Client: Which surface does this 94-residue minibinder cover on its target, a cytoplasmic protein from Streptomyces?

Target sequence: MQTFLPDPDFRRSALLLDRRRLGKQRVEALQVLRGLTVPGYGWRRHPAVRMWSGYEEALVRYGLEVCRVWREQGHQDSCAASLVAGYAAGRPGAAVRDQSALAAAGELPPWLGDEAFHRSHRSALVRKDRETYADVFPGVPDDLPYVWPSSDREGAAA

Starting binder: GKKVKITIDLKKHKFKKLPDGTYMKVLSNGTIAYASIELDPEYKEYGDSGIYVSFWYELPDGTSDVPDVEYDDDNPYIFTVEIDEDIAKLVLAV

Modelled complex:
């Protein structure tokens, strides 16, 4: 379970993923949303879910960019509709803003752009498939542990 | 620390299922190990079974490790991870 972010730009991150990781990443983004929004969903304690706490709109935009790149590569996708429907539950008429609008509104997670965080994701991709990723991420070791940041909005709704 | 490959059996290794569906084991050093097994229909779009198994643990200082999981769809309650040797010994302790 991960939301791969080798780059702070959501679309650039999606474009860097191989076909297998990109296809799976659509579903994992939806699982993170369900962990944040669906009572009793088994992923809610997972660090990949908790780091997005209070940033559900940003997570949905991340997932939409992953799904968009997937469709641009000629594949079918049901996850984009599920992401929008899951976000709109309890938020009727809400639009999902693009990443630059979210940045301007202060609605991106504070860990986005942390080099240690993004480098740990590049390291994980090199570790998963050196043949694909070693030239994409030159000089990145394959043994860095994941950085699992905290959300500053976790537990804010009391 | 040295990483070792282990096979975890959630029942044999005394993980407890929480009300939210997460499996949990409190280790003797204060580390908490978790597993989750979920069926998500969107995984079936690409020939997958739709069964997703995850394992992670939280150290007493609040840091987490999330290894890759190898599992068989026919028995997702038994799965293989590669983790720190000291944690592995505590996970397998019965």
């Amino acid at each position: 379970m991960q939301t791969f972010l080798p780059d702070p730009d959501f679309r650039r991150s999606a474009l860097l993923l191989d076909r297998r990781r990109l296809g799976k990443q659509r579903v994992e983004a939806l699982q993170v949303l369900r962990g944040l929004t669906v009572p009793g969903y088994g992923w809610r304690r997972h660090p990949a879910v908790r780091m997005w706490s209070g940033y559900e709109e940003a997570l949905v935009r991340y997932g939409l960019e992953v799904c968009r790149v997937w469709r641009e590569q000629g594949h079918q996708d049901s996850c984009a509709a599920s992401l929008v429907a899951g976000y709109a539950a309890g938020r009727p008429g809400a639009a999902v803003r693009d990443q630059s609008a979210l940045a301007a509104a202060g609605e991106l997670p504070p860990w986005l752009g942390d080099e240690a965080f993004h480098r740990s994701h590049r390291s994980a991709l090199v570790r998963k498939d050196r043949e694909t990723y070693a030239d994409v991420f030159p000089g990145v070791p394959d043994d860095l542990p994941y950085v699992w940041p905290s959300s500053d909005r976790e537990g804010a709704a009391a | 620390g040295k990483k070792v490959k282990i096979t975890i059996d959630l029942k044999k290794h005394k993980f407890k299922k929480l009300p939210d569906g997460t499996y949990m084991k409190v280790l003797s050093n204060g580390t908490i190990a978790y597993a989750s097994i979920e069926l998500d229909p969107e995984y079936k779009e690409y020939g997958d079974s739709g069964i997703y198994v995850s394992f992670w643990y939280e150290l007493p200082d609040g840091t987490s490790d999330v290894p890759d999981v190898e599992y068989d769809d026919d028995n997702p309650y038994i799965f293989t991870v590669e983790i720190d040797e000291d944690i592995a010994k505590l996970v397998l302790a019965v």

Consultant: It covers a helical face carrying the target's Arg26, Val27 and Gln31, the loop from Tyr41 to His46, and a patch around Ser78. All structures and binding changes here are computed, not measured.

Client: Does glutamine in place of both Trp56 and Val66 give the target a stronger partner? Trp56 rests against the target's Arg45, His46 and Pro47, and Val66 against its His46 and Trp148.

Consultant: No, a weaker one is predicted, so the start remains the working design. No reliable bound arrangement emerges. Losing hydrophobic cover over that loop is a plausible cause, though neither mutation can be singled out.

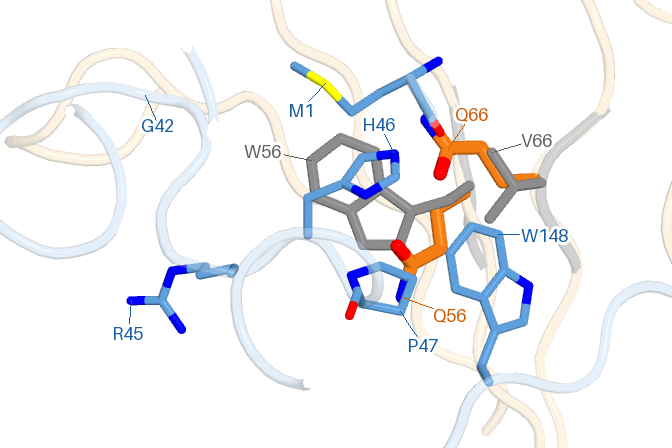
Glutamine in place of Trp56 and Val66, overlaid on the earlier pose near target Arg45, His46, Pro47 and Trp148, with old side chains gray, new ones orange and target residues blue. Dashes in these pictures mark polar contacts in a single prediction; the text counts only contacts that most of the models share.

Client: Consider serine in place of Tyr46 and histidine in place of Tyr52. Tyr46 touches the target's Trp70, while Tyr52 hydrogen-bonds to its Met1 backbone and Glu28 and contacts its Lys24 and Trp43. Does binding rise, fall or hold?

Consultant: Predicted binding rises greatly, and this becomes the working design. Ser46 fits against target Gly23 and Trp70, and His52 touches target Trp43 and hydrogen-bonds to Gln31. Smaller side chains may let the binder settle better, but the credit belongs to the pair.

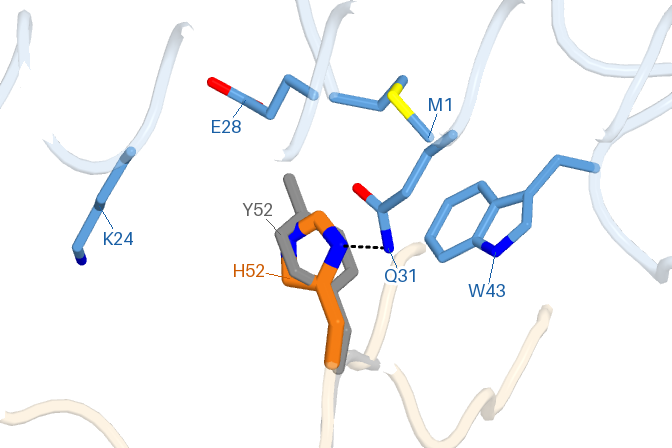
Histidine in place of Tyr52, with target Met1, Lys24, Glu28, Gln31 and Trp43.

Client: Does asparagine in place of Glu45, with glutamine in place of Asp68, hurt binding? Glu45 forms a salt bridge with target Arg26 and hydrogen-bonds to Ser78; Asp68 pairs with target Lys128.

Consultant: Yes, severely, in the prediction, so both are dropped. The binder cannot be placed with confidence. Neutral amides cannot form salt bridges, which probably matters opposite these positive residues.

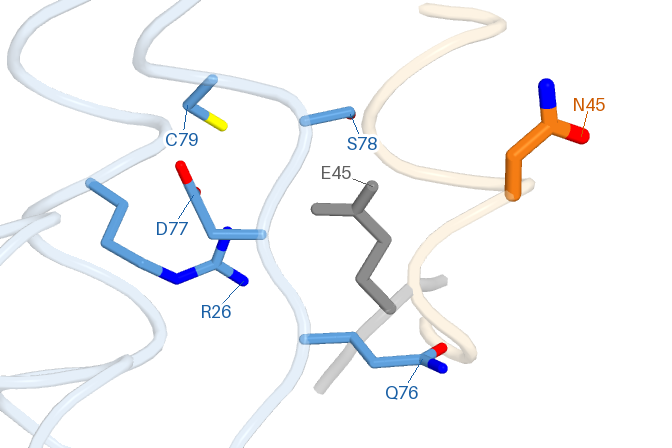
Asparagine in place of Glu45, overlaid on the earlier pose near target Arg26, Asp77 and Ser78.

Client: Would tyrosine in place of Leu39, a strand residue without steady target contact, make a stronger partner?

Consultant: Yes, a stronger one is predicted, and Tyr39 joins the working design. It has no lasting contact with the target either, so the contacts leave this gain unexplained.

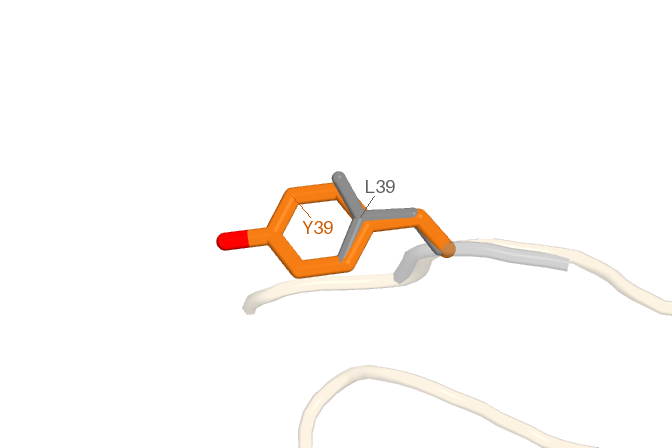
Tyrosine in place of Leu39, with no target residue near enough to draw.

Client: Take serine in place of Thr22, a strand residue that hydrogen-bonds to the target's Gly42 backbone and leans on its Arg45. Does that raise, lower or preserve binding?

Consultant: It roughly preserves modelled binding, and Thr22 stays. Serine touches target Gly42 without the hydrogen bond or the Arg45 contact. New bonds from the binder's Asp20 and Trp56 to that loop's backbone may compensate.

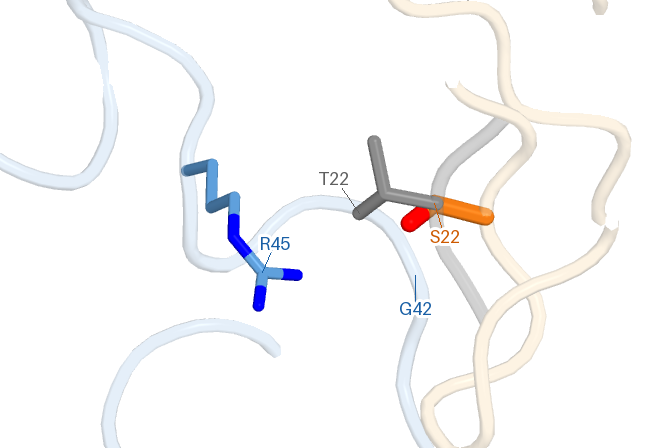
Serine in place of Thr22, beside target Gly42 and Arg45.

Client: Does glutamine in place of that same Thr22 hurt?

Consultant: Yes, it is predicted to, and is set aside. Glutamine touches target Gly42 and gives up the same contacts as serine, so those losses hardly explain the difference. Its greater length may be harder to accommodate.

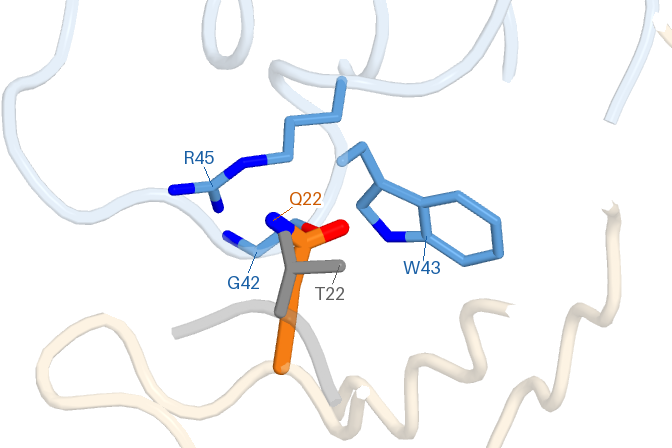
Glutamine in place of Thr22, beside target Gly42, Trp43 and Arg45.

Client: Is the binder a stronger partner with glutamate in place of Asp40 and glycine in place of Glu45? Asp40, in a loop, pairs with target Arg34 and hydrogen-bonds to Gln31 and Tyr41; Glu45, in the helix, holds target Arg26 and Ser78.

Consultant: No, it is computed to be weaker, and neither mutation is kept. Glu40 retains the links to target Arg34 and Tyr41, but Gly45 only grazes target Arg26 and Trp70. Losing the Glu45 interactions is a likely cost, and glycine may also loosen the helix.

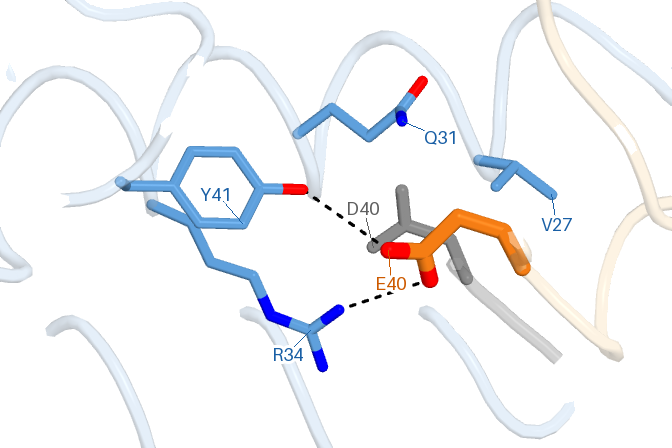
Glutamate in place of Asp40, with target Val27, Gln31, Arg34 and Tyr41.

Client: Consider aspartate in place of Glu38, which reaches from a strand to the target's Tyr41, Trp43 and Gly42 backbone. Which way does binding go?

Consultant: Down, by prediction, so Glu38 remains. Aspartate hydrogen-bonds to target Trp43 but loses Tyr41 and Gly42. Since the charge is unchanged, reach seems to be what matters.

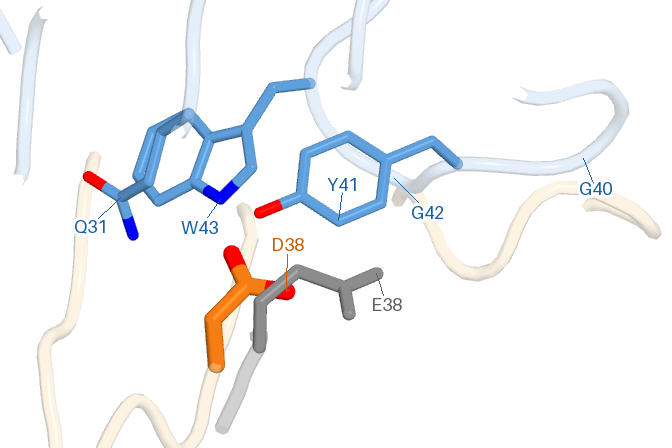
Aspartate in place of Glu38, with target Tyr41, Gly42 and Trp43.

Client: Is there harm in glutamate in place of Asp20 plus phenylalanine in place of Asp68? Both sit in loops, Asp20 touching target Arg44 and pairing with Arg45, Asp68 pairing with target Lys128.

Consultant: Yes, expected binding falls sharply, and the working design stands. Glu20 merely brushes target Gly40 and Gly42, while Phe68 lies against target Lys128. The vanished salt bridges probably account for it, in unknown shares.

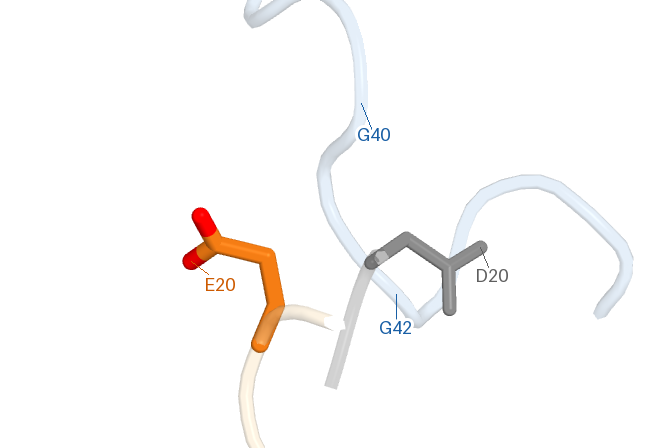
Glutamate in place of Asp20 near target Gly40 and Gly42, with the old binder overlaid on the new pose.

Client: Does the target get a stronger partner from glutamate in place of Met24 and leucine in place of Asp40? Met24 has no steady target contact; Asp40 has its polar links to target Gln31, Arg34 and Tyr41.

Consultant: Yes, the prediction is stronger, and both enter the working design. Glu24 makes no steady contact. Leu40 gives up the salt bridge and nestles against target Val27 and Gln31, while the binder's Glu38 gains hydrogen bonds to target Gln31 and Tyr41. Nonpolar packing may suit this spot, although leucine's effect is not isolated.

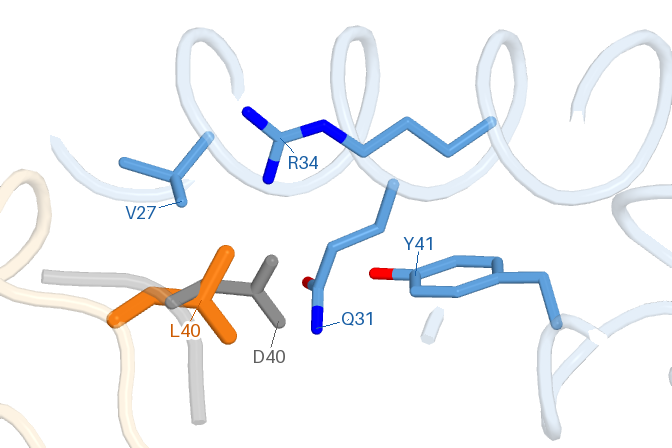
Leucine in place of Asp40, with target Val27, Gln31, Arg34 and Tyr41.

Client: Take lysine in place of Ile32, which lacks steady target contact, and serine in place of Glu45, the partner of target Arg26 and Ser78. Is binding raised, lowered or preserved?

Consultant: Lowered, as modelled, so neither is carried forward. Lys32 finds no steady partner on the target. Ser45 hydrogen-bonds to target Arg26 but loses Ser78, suggesting that a short, neutral group cannot do glutamate's job.

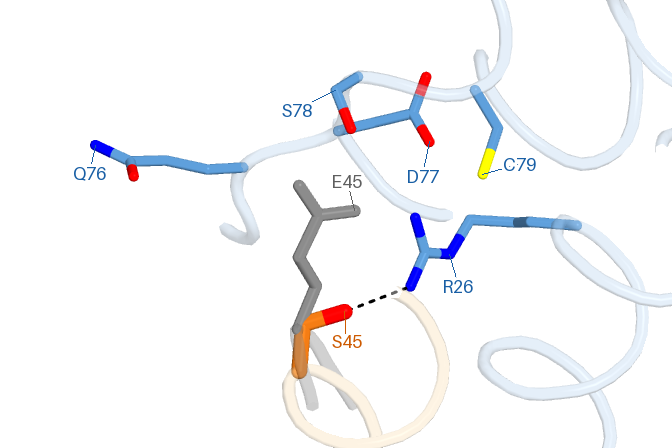
Serine in place of Glu45, with target Arg26, Asp77 and Ser78.

Client: Does binding suffer with serine in place of His52 and tyrosine in place of Trp56? Both strand residues touch target Trp43, and Trp56 also covers target Arg45, His46 and Pro47.

Consultant: Yes, predicted binding suffers, and both are discarded. Ser52 leaves target Trp43 and scarcely reaches Gln31. Tyr56 keeps tryptophan's partners and adds a hydrogen bond to the target's His46 backbone. Reduced ring surface may outweigh that bond.

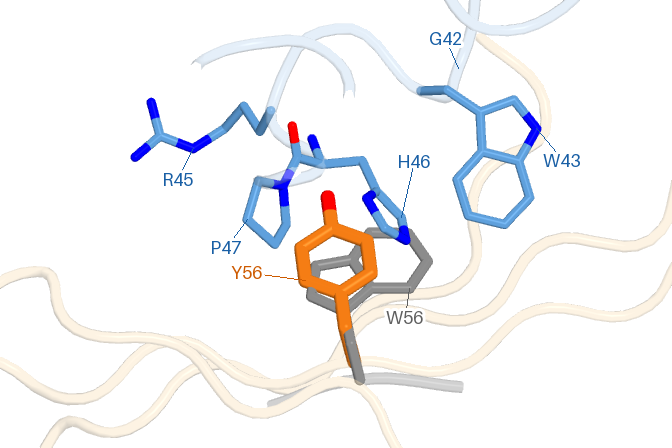
Tyrosine in place of Trp56, with target Trp43, Arg45, His46 and Pro47.

Client: Would valine in place of Leu40 and isoleucine in place of Tyr43 make a stronger partner? Both old residues contact target Val27 and Gln31, with Tyr43 hydrogen-bonding to the latter and also touching target Lys24.

Consultant: No, a far weaker one is predicted, leaving the working design unchanged. Val40 keeps leucine's partners, but Ile43 retains only target Val27, and the binder's Asp48 loses a salt bridge to target Arg20. That points toward the missing tyrosine without clearing valine.

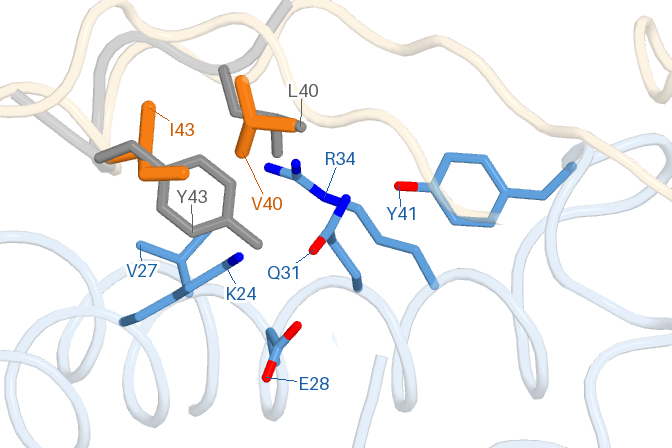
Valine in place of Leu40 and isoleucine in place of Tyr43, with target Lys24, Val27 and Gln31.

Client: Consider aspartate alone in place of Glu45, opposite target Arg26 and Ser78. Does binding rise, fall or hold?

Consultant: Computed binding falls, so Glu45 stays. Aspartate only skims target Arg26, Trp70 and Ser78, without the salt bridge or hydrogen bonds. The charge apparently needs glutamate's extra carbon to reach them.

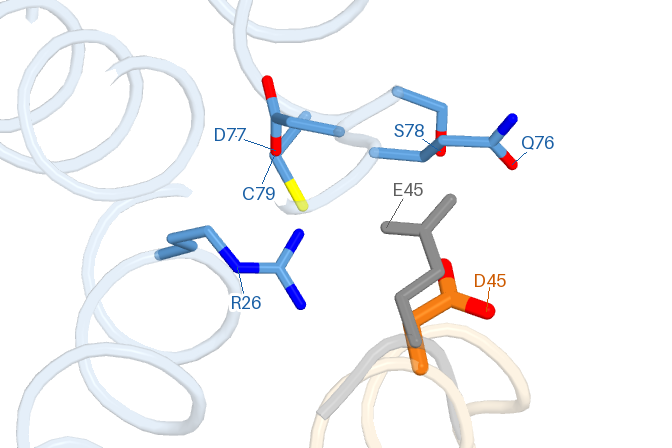
Aspartate in place of Glu45, with target Arg26, Asp77 and Ser78.

Client: Does threonine in place of Glu38, with tryptophan in place of Ser46, hurt? Glu38 now hydrogen-bonds to target Gln31, Tyr41 and Trp43; Ser46 sits against target Gly23 and Trp70.

Consultant: Yes, the predicted loss is large, and neither is adopted. Thr38 keeps only target Trp43. Trp46 adds contacts with target Arg20 and Lys24, but the binder's Glu42 loses its backbone hydrogen bond to target Arg26. Lost polar reach and crowding at the helix could both contribute.

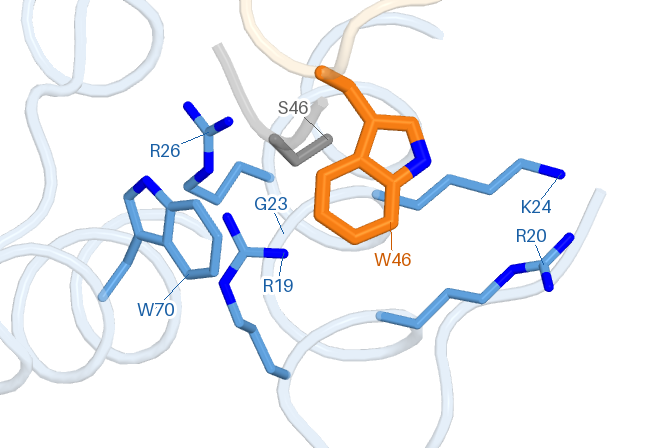
Tryptophan in place of Ser46, with target Arg20, Gly23, Lys24 and Trp70.

Client: Which design is best overall?

Consultant: The one carrying Glu24, Tyr39, Leu40, Ser46 and His52. It is predicted to bind far better than the start, with a confidently modelled interface.

Final binder: GKKVKITIDLKKHKFKKLPDGTYEKVLSNGTIAYASIEYLPEYKESGDSGIHVSFWYELPDGTSDVPDVEYDDDNPYIFTVEIDEDIAKLVLAV

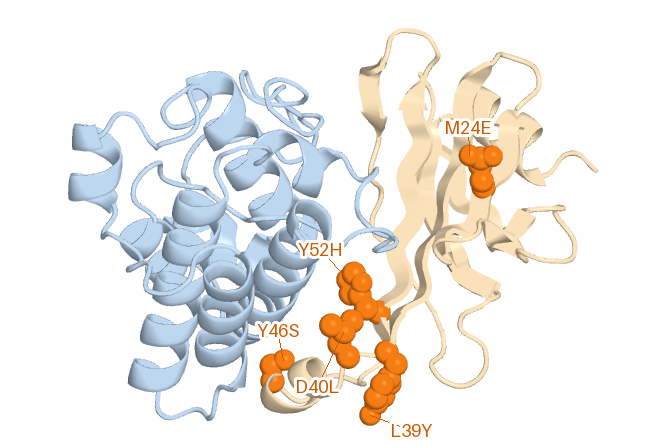
The whole final complex, with the target pale blue, the binder pale orange and side chains that differ from the start as orange spheres.

Client: What does this target want from a binder?

Consultant: The predictions favor acids with enough reach: Glu45 for the target's Arg26 and Ser78, and Glu38 for its Gln31, Tyr41 and Trp43. They also favor Tyr39, for unclear reasons, and threonine or serine at binder position 22.

On the less certain evidence of paired mutations, they favor Asp20 and Asp68 opposite target Arg45 and Lys128, Trp56 and Val66 around target His46, and Leu40 and Tyr43 over target Val27 and Gln31. Compact Ser46 suits the space by target Gly23, together with His52 against target Trp43.

They argue against shortening those glutamates, neutralizing the acids at binder positions 45 and 68, trimming the aromatics at 43 and 56, or adding bulk at 22 and 46.